# Side-chain replacements in a minibinder for a cell death associated protein

The target is a cell death associated protein from Mesangiospermae.

Target sequence: MSEPVPPHEEFIEGVATRDVTIDENSGLGARIYLPQHEPDRSADHNSNKLPVIIHFHGGGFCISRADWYMYYYIYSRLARSAPAIVVSVYLRLAPEHRLPAAIDDGFSALMWLRALARGDHDSYEPWLSNYGDFNRVFLIGDSSGANLVHHVAARAGEVDLSPVRLAGGIPVHPGFVRSERSKSEMEQPESPFLTLDMVDRFLKLALPKGCSKDHPFTCPMGPGSTASGQPQSATVPALRGGDRLDQGHRDGVL

Starting minibinder: DKEEFMKILKAISENFLDFEFKVAMEFAEKNGFSEEEMEEIYEEYERRAKRMRKQLKELEKRLE

The predicted pose of the binder on its target:
């Protein structure tokens, strides 16, 4: 599940993948998933364009990579079934690159899409430039990556994204990795992947020195985070749909 | 817009649950679980899938 999957530019099971460089100076990159689709015969010029999903991987800001088999399994299927172009970011990891490095990387990926959409001569990517609909951009993140959805969306609300439109953010909290547990989860066996103790150790490595795990970088619902930091033009279904993959309502909301 | 958001949310939710199931079954096979024990895992993930789909339907109604 943690084994890297090489990119494949041929279509395999309806999806092609490639690695690209977002920023030459830092070496920031992403894996792009392109679904195979047939041209629509309708007169709508948008019939051959796909929404774009930027993905931020989990791993407590310390481990995992965009090319892991888990993400290949999940995001190759998402690209095909939506359909959508998926851009999975190779986030910088702690302890070598402590927060806010991963948040900066997520924001840089969104700004890279803006550069592609504006048609800058130095910003061209054949799949996104030819097949991406930059009026339909979504953010997805799992576990620590769900944290980035919130922070990147908030920062995006402070800049002019035109012509990119951020249509929504989807924080996902898989059942095998959580930063907080409900009462019912504490009564269940540990996940076969990661324990809560391991997640806490990863957070300590990722935070700036002297910060607590309740810092706004790691806990958007914590005391220091702002509840009013909603992204520009983004919908806020993330408060309802991203928890624990059971897609439950937040039990303590009401 | 809301329709496309819900399609993406449903797809990603199904994909994560399917992957969790795949890993749970691989763990069970590697550790010599009986067919009865593996059936219990399957039934648990079917219950989780039903609960997830019900919750997604509730969210979809609230977004209408």
């Amino acid at each position: 599940m943690s084994e890297p999957v090489p990119p494949h530019e041929e279509f395999i099971e309806g999806v092609a993948t490639r690695d690209v460089t977002i920023d030459e100076n830092s070496g920031l990159g992403a894996r792009i998933y392109l679904p195979q689709h047939e041209p629509d015969r309708s007169a709508d010029h948008n019939s051959n364009k796909l929404p774009v999903i930027i993905h931020f991987h989990g791993g407590g800001f310390c481990i995992s990579r965009a090319d892991w088999y888990m993400y290949y399994y999940i995001y190759s299927r998402l690209a095909r079934s939506a359909p959508a172009i998926v851009v999975s970011v190779y986030l910088r990891l702690a302890p070598e690159h402590r927060l806010p490095a991963a948040i900066d990387d997520g924001f840089s990926a969104l700004m890279w899409l803006r550069a592609l959409a504006r048609g800058d001569h130095d910003s061209y990517e054949p799949w996104l430039s030819n097949y991406g609909d930059f009026n339909r951009v979504f953010l997805i993140g799992d576990s620590s990556g769900a944290n980035l959805v919130h922070h990147v969306a908030a920062r995006a609300g402070e800049v002019d994204l035109s012509p990119v439109r951020l249509a929504g953010g989807i924080p996902v909290h898989p059942g095998f990795v959580r930063s907080e547990r409900s009462k019912s989860e504490m009564e269940q066996p540990e996940s076969p992947f990661l324990t809560l103790d391991m997640v806490d150790r990863f957070l300590k490595l990722a935070l700036p020195k002297g910060c607590s795990k309740d810092h706004p970088f790691t806990c958007p619902m914590g005391p220091g985070s702002t509840a009013s930091g909603q992204p520009q033009s983004a919908t806020v279904p993330a408060l309802r749909g991203g928890d624990r993959l059971d897609q439950g309502h937040r039990d303590g909301v009401l | 817009d809301k329709e496309e958001f819900m399609k993406i949310l449903k797809a990603i939710s199904e994909n994560f649950l399917d992957f969790e199931f795949k890993v749970a079954m691989e763990f069970a096979e590697k550790n010599g679980f009986s067919e009865e024990e593996m059936e219990e895992i399957y039934e648990e993930y079917e219950r989780r899938a039903k609960r997830m789909r019900k919750q997604l339907k509730e969210l979809e109604k609230r977004l209408e």

All structures and effects on binding described here come from a structure prediction model, and none from a laboratory measurement.

## The binder's first helix and the target's nonpolar surface

Round 1 makes two replacements, I12Q and E58D, in the starting design, which is the reference until a variant improves on it. The pair is far less likely to bind, by the model. In the reference, binder Ile12 rests against Tyr75 and Leu78 of a target helix, while Glu58, in the binder's second helix, has no lasting target contact. The variant cannot be placed reliably. A polar amide on that nonpolar surface is the likelier cause, though the replacements are not tested separately. Neither is kept.

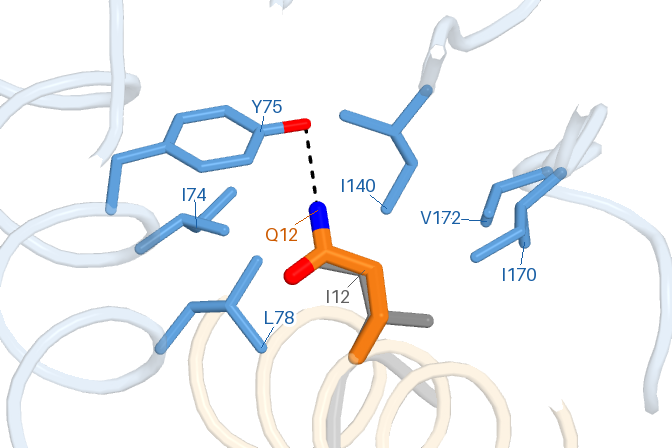
I12Q beside target Tyr75, Leu78 and Ile140, with the old side chain in gray, the new one in orange and target residues in blue. Each close-up shows one of several predicted models, with close polar atoms joined by dashes; the description keeps to bonds found in a majority of the models.

Round 2 tries S13P, and the result is expected to be a much weaker binder. Binder Ser13 has no regular partner on the target, yet the proline variant has no dependable binding position. Proline lacks the backbone NH needed for helical hydrogen bonding, so it probably distorts the first helix, which carries nearly all the starting contacts. Serine stays.

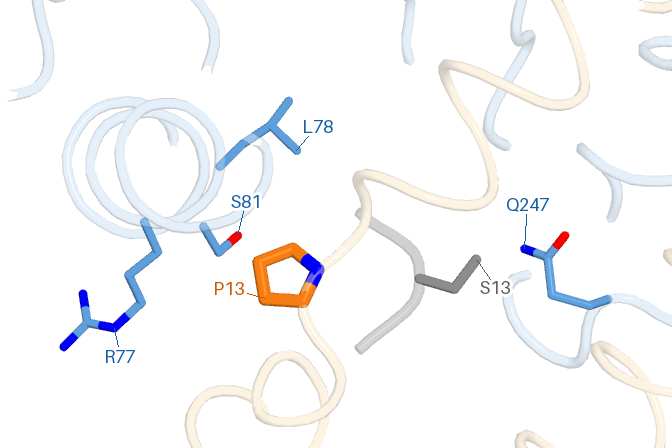
S13P, with the variant overlaid on the earlier pose, near target Arg77, Leu78 and Ser81.

In round 3, F19N makes the design far less likely to bind, by the model. Binder Phe19, midway along the first helix, nestles among target Met1, Tyr69, Met70, Tyr73 and Ile74. With asparagine, the arrangement of the complex becomes uncertain. A small polar amide presumably cannot stand in for a ring among these aromatic and aliphatic groups, and the reference is unchanged.

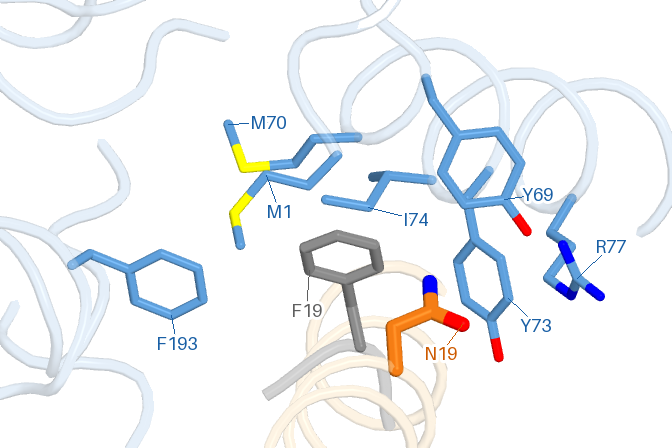
F19N, superimposed on the earlier pose, among target Met1, Tyr69, Met70, Tyr73 and Ile74.

## The target's strands

Round 4 introduces I8T, giving what is expected to be a far weaker binder. Binder Ile8 lies on Ile53, Phe138 and Ile170, all nonpolar residues of the target's strands. The variant yields no trustworthy pose. Threonine keeps the branched shape but is smaller and carries a hydroxyl, which suggests that this site needs a well-fitted hydrocarbon. The replacement is dropped.

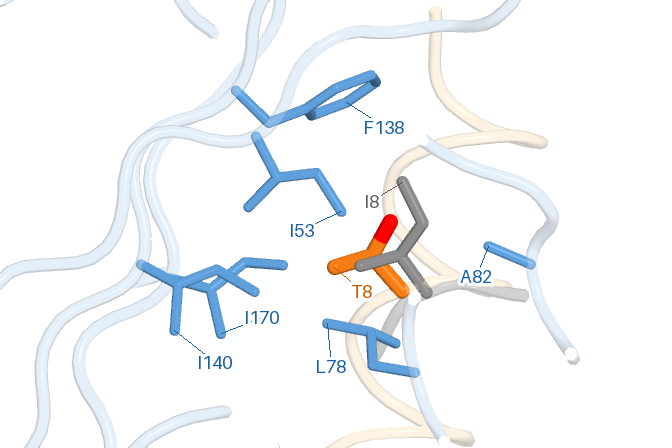
I8T, laid onto the earlier pose, facing target Ile53, Phe138 and Ile170.

With F5Y in round 5, the design is more likely to bind, by the model. Binder Phe5 touches target Phe138, Ile170 and Pro237. In a shifted pose, Tyr5 keeps target Phe138 and Ile170, exchanges Pro237 for Gly168, and hydrogen bonds to the backbone of Gly169. The gain plausibly comes from preserving the ring's packing while giving a strand's backbone a polar partner. This variant becomes the reference.

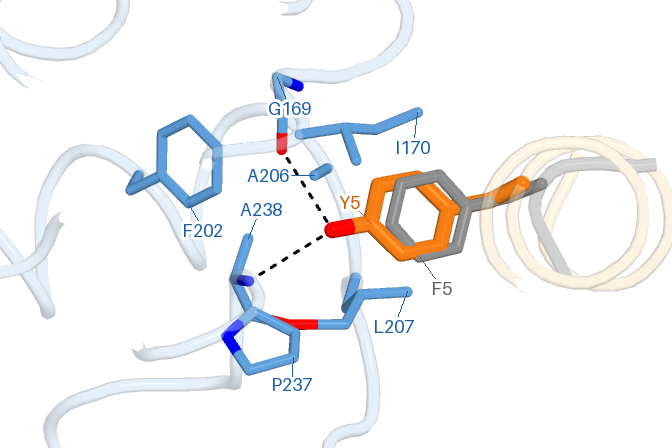
F5Y, with the old binder overlaid on the new pose, near target Gly169, Ile170 and Pro237.

Round 6 combines F16Y and F27Y, and the design is expected to be a much stronger binder. Binder Phe16 sits against target Ile74, Asp142, Val172 and Pro174. Tyr16 retains these neighbours and forms hydrogen bonds with target Tyr75 and Asp142, so a carboxylate that faced a bare ring now has a donor.

The pose also moves. Farther along the helix, where binder Phe27 had no consistent contact, Tyr27 meets Gln188, Ser191 and Pro192 of a target loop. Either tyrosine could contribute, and this round cannot divide the credit. Both join Tyr5 in the new reference.

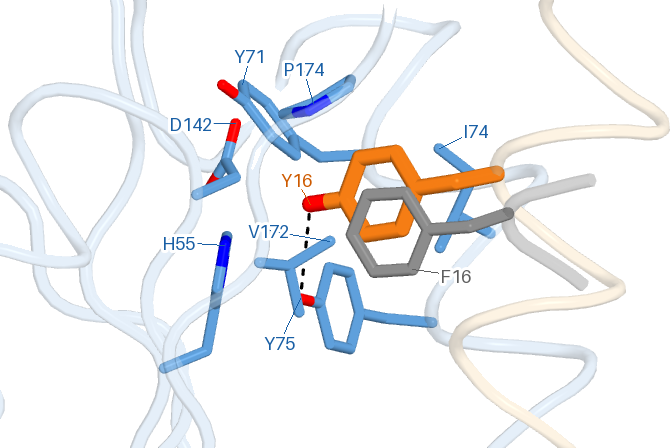
F16Y surrounded by target Ile74, Tyr75, Asp142, Val172 and Pro174.

## The target's loops and the helix around Tyr73

Round 7 pairs E20M with Y27M and leaves the design less likely to bind, by the model. Binder Glu20 lies along target Pro174, Gly175 and Phe176 and hydrogen bonds to the Gly175 backbone, whereas Met20 keeps only Phe176. Binder Met27 touches target Pro189 in place of the tyrosine's loop partners. As the pose shifts, binder Ile12 also loses target Ile140. Losing the hydrogen bond, the ring or both could explain the decline, and the pair is discarded.

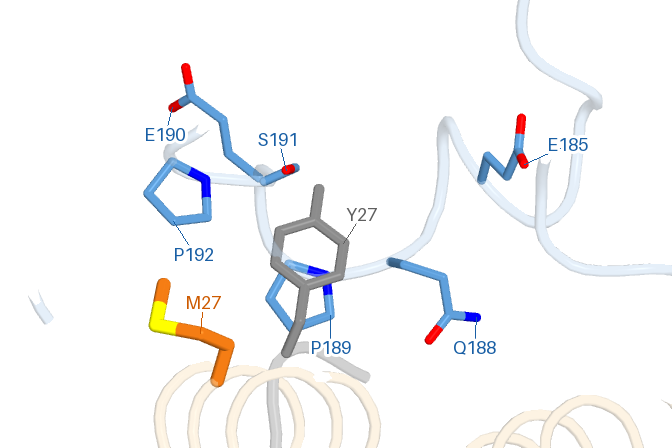
Y27M beside target Gln188, Pro189, Ser191 and Pro192.

The D18Q variant of round 8 is expected to be a weaker binder. Binder Asp18 hydrogen bonds to target Tyr73, while Gln18 only grazes target Tyr73 and Asp246. The binder moves, separating its Phe19 from target Phe176 and its Phe33 from target Ser184. The short carboxylate seems better placed to meet the tyrosine than a longer, neutral amide. Aspartate is retained.

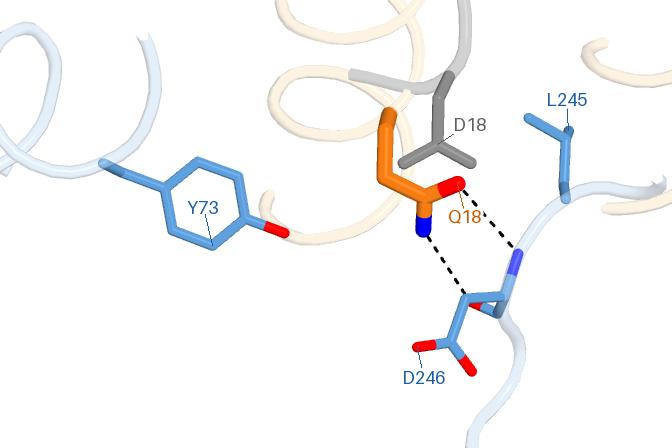
D18Q with target Tyr73, Leu245 and Asp246.

Round 9 tests E20D, which by the model is less likely to bind. Binder Asp20 gives up the glutamate's contacts with target Pro174 through Phe176, including the backbone hydrogen bond, and merely brushes target Phe193 in an altered pose. The charge is the same, so reach is the likely issue: aspartate is shorter by one methylene group. The reference keeps glutamate.

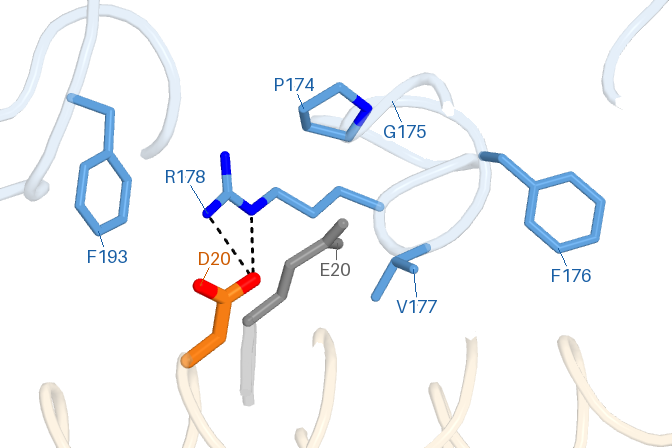
E20D near target Pro174, Gly175, Phe176 and Phe193.

Round 10 brings E4I and Y27H together, and a weaker binder is expected. Glu4, near the start of the binder's first helix, contacts target Pro51 and Phe138 and forms a salt bridge with target Arg136. Ile4 preserves the nonpolar contacts but loses the arginine. In the shifted complex, binder His27 makes none of the tyrosine's loop contacts. Both ends of the helix give something up, so the cost cannot be assigned to one. Neither replacement is carried forward.

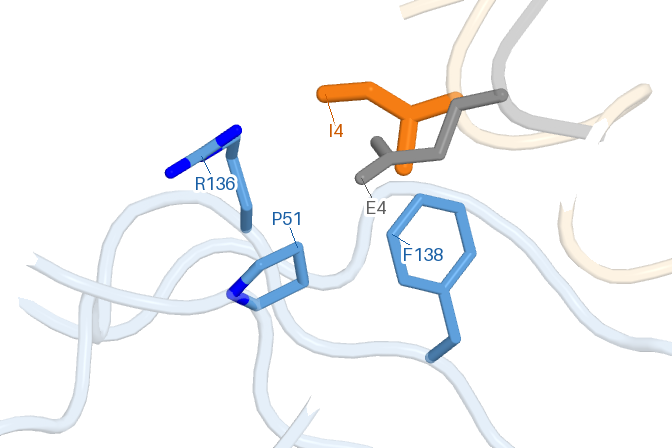
E4I against target Pro51, Arg136 and Phe138.

In round 11, F19W is less likely to bind, by the model. Binder Trp19 still reaches target Met1, Tyr69, Met70, Tyr73 and Ile74, but no longer Phe176. The pose adjusts: binder Tyr5 gains target Pro237, while binder Asp18 loses its hydrogen bond and Glu20 loses some loop packing. The larger ring may push its neighbours out of position. Together with F19N, this suggests that both size and nonpolar character matter, and phenylalanine remains.

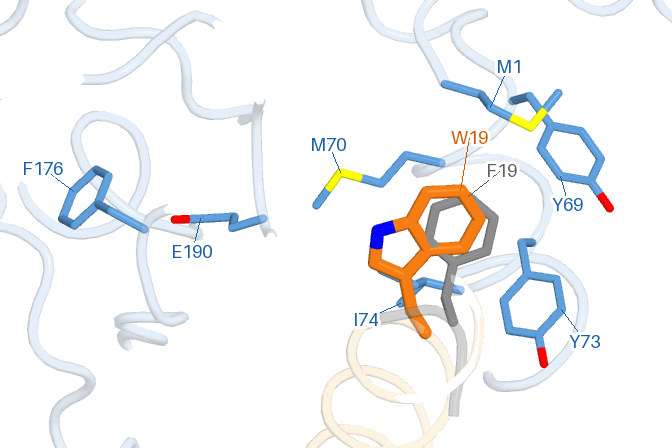
F19W among target Tyr69, Met70, Tyr73, Ile74 and Phe176.

Round 12 applies D18L and A24I, producing what is expected to be a much weaker binder. Binder Leu18 cannot make the aspartate's hydrogen bond and only skims target Tyr73 and Arg77. Binder Ala24 sits on target Phe193, but Ile24 meets target Phe202 instead, and binder Val23 comes away from target Pro192. Added bulk may keep the helix from lying close to this loop, although the lost hydrogen bond could also matter. The reference stands.

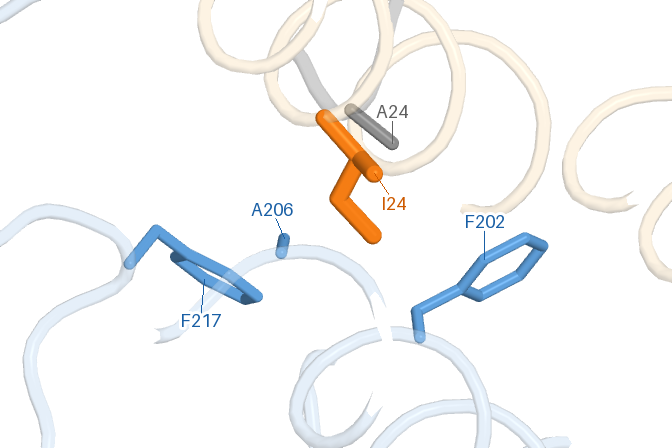
A24I, with the old binder superimposed on the new pose, near target Phe202, Ala206 and Phe217.

## The site around target Asp142 and the neighbouring loops

Round 13 makes Y16M and L63I; by the model, the variant is far less likely to bind. Binder Met16 still touches target Ile74, Asp142 and Val172, but loses Tyr75, Pro174 and the tyrosine's hydrogen bonds. The pose changes, and binder Glu20 no longer bonds to target Gly175. Binder position 63 has no stable target contact with either side chain, making Y16M the more probable cause without isolating it. Both are set aside.

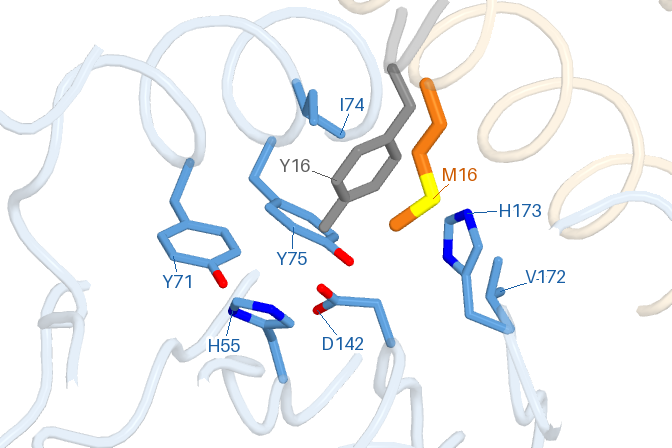
Y16M with target Ile74, Tyr75, Asp142 and Val172.

A24L and Y27K follow in round 14, and the expected result is a far weaker binder. Neither new side chain settles on the target, so the contacts of binder Ala24 and Tyr27 with target Gln188, Ser191, Pro192 and Phe193 disappear. In the displaced pose, binder Lys22 gains target Tyr69, but binder Glu20 loses its hydrogen bond. This loop may suit a small residue followed by a flat ring one helical turn later. The pair is not adopted.

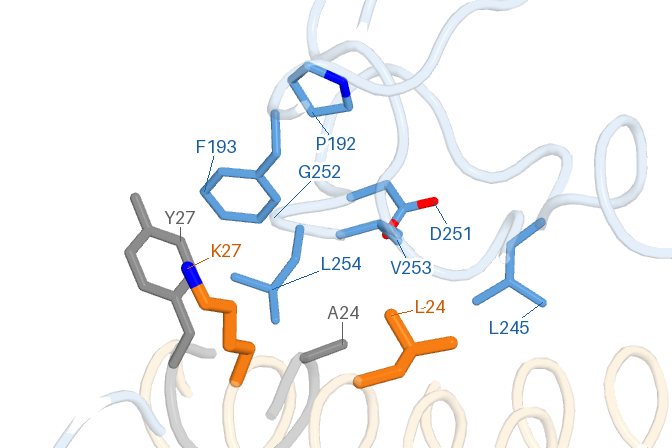
Y27K and A24L shown with target Pro192, Phe193, Leu245 and Val253.

Round 15 tries Y16R alone, and the design is much less likely to bind, by the model. Arginine could in principle pair with target Asp142, but no reliable complex emerges. Binder Tyr16 combines its hydrogen bonds with packing against target Ile74, Val172 and Pro174, and a flexible, charged side chain probably fits these surroundings poorly. Of the residues tried here, only tyrosine offers both an aromatic ring and a donor, and it stays.

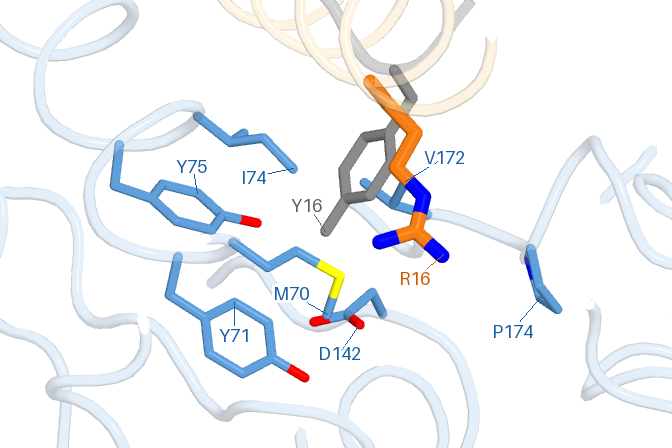
Y16R among target Ile74, Tyr75, Asp142, Val172 and Pro174.

## The strand surface and the flanks of the interface

In round 16, I8Y is expected to give a much weaker binder. Binder Tyr8 keeps the isoleucine's partners, target Ile53, Phe138 and Ile170, and adds Pro51 and Ala82. The pose shifts, however, taking binder Glu4 off target Pro51 and Arg136 and binder Tyr5 off target Phe138. A new salt bridge from binder Asp18 to target Arg77 does not compensate. The bulky ring appears to gain contacts at its neighbours' expense, and isoleucine is kept.

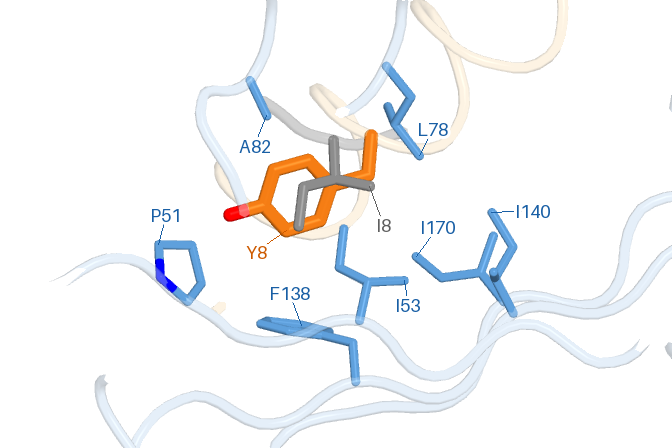
I8Y facing target Pro51, Ile53, Ala82, Phe138 and Ile170.

Round 17 combines K22M with R48F, and the model rates the design far less likely to bind. Binder Met22 leans on target Tyr73 as the lysine does. In the binder's second helix, Phe48 removes a close approach between the positive charges of binder Arg48 and target Arg178, but finds no partner. These local changes do not explain so large a decline. The pose does move, and binder Asp18, Phe19 and Phe33 each lose an interaction. Neither replacement is retained.

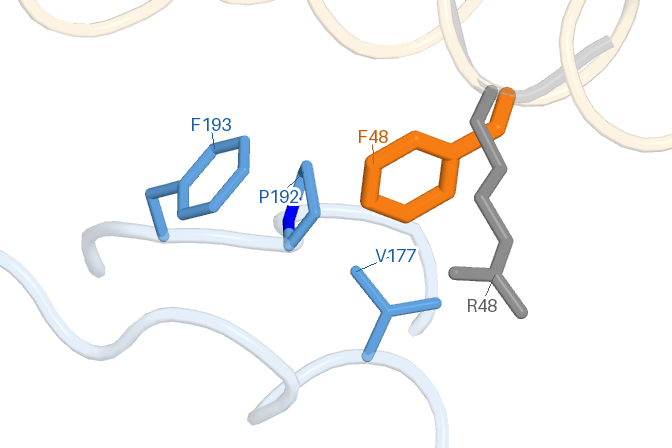
R48F, with the old binder laid onto the new pose, alongside target Val177, Pro192 and Phe193.

Round 18 introduces E20I and L59Q, and the variant is expected to be a weaker binder. Binder Ile20 loses the glutamate's hold on target Pro174, Gly175 and Phe176, and the accompanying shift breaks the bond from binder Asp18 to target Tyr73. Binder position 59 has no persistent target contact before or after, though an effect on the fold is possible. As with methionine and aspartate at position 20, the missing backbone hydrogen bond is a plausible cause. The reference is unchanged.

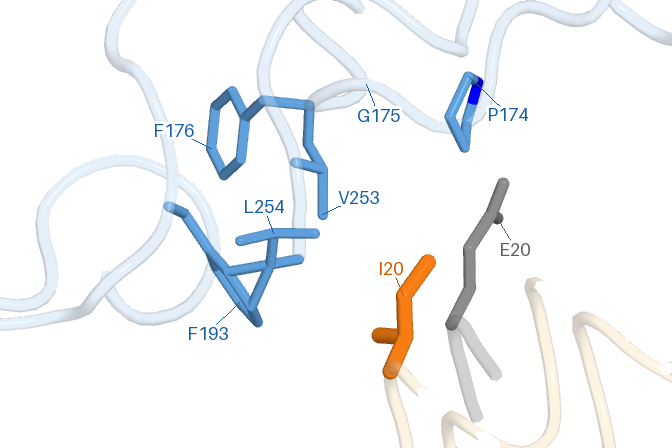
E20I near target Pro174, Gly175, Phe176 and Phe193.

## The whole interface

The best design is the one from round 6, carrying F5Y, F16Y and F27Y. It is expected to be a much stronger binder than the starting design, and its interface is predicted with confidence.

Final sequence: DKEEYMKILKAISENYLDFEFKVAMEYAEKNGFSEEEMEEIYEEYERRAKRMRKQLKELEKRLE

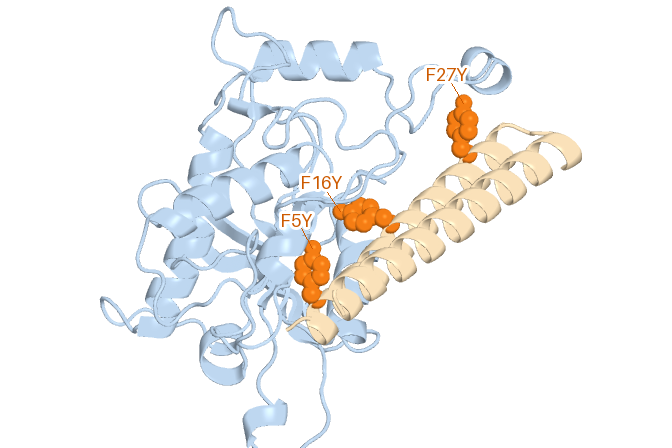
The final complex, with the target in pale blue, the binder in pale orange and the F5Y, F16Y and F27Y side chains as orange spheres.

The predictions favor an unbroken first helix with closely fitted nonpolar residues: binder Ile8 on the target's strands, Ile12 against target Tyr75 and Leu78, and Phe19 in the patch around target Met70 and Tyr73. They also favor tyrosine where its ring can pack and its hydroxyl has a partner, as with binder Tyr5 at the target Gly169 backbone and binder Tyr16 at target Tyr75 and Asp142.

Around this core, the preferred binder has a short acid at position 18 for target Tyr73 and a longer one at position 20 for the target Gly175 backbone. Binder Glu4 beside target Arg136, and a small Ala24 and aromatic Tyr27 along the target loop from Gln188 to Phe193, also appear useful, though they are changed only in pairs.

The predictions argue against proline at binder position 13, polar substitutes for the nonpolar core, larger rings at positions 8 and 19, and replacements that give up the hydrogen bonds at positions 16, 18 and 20.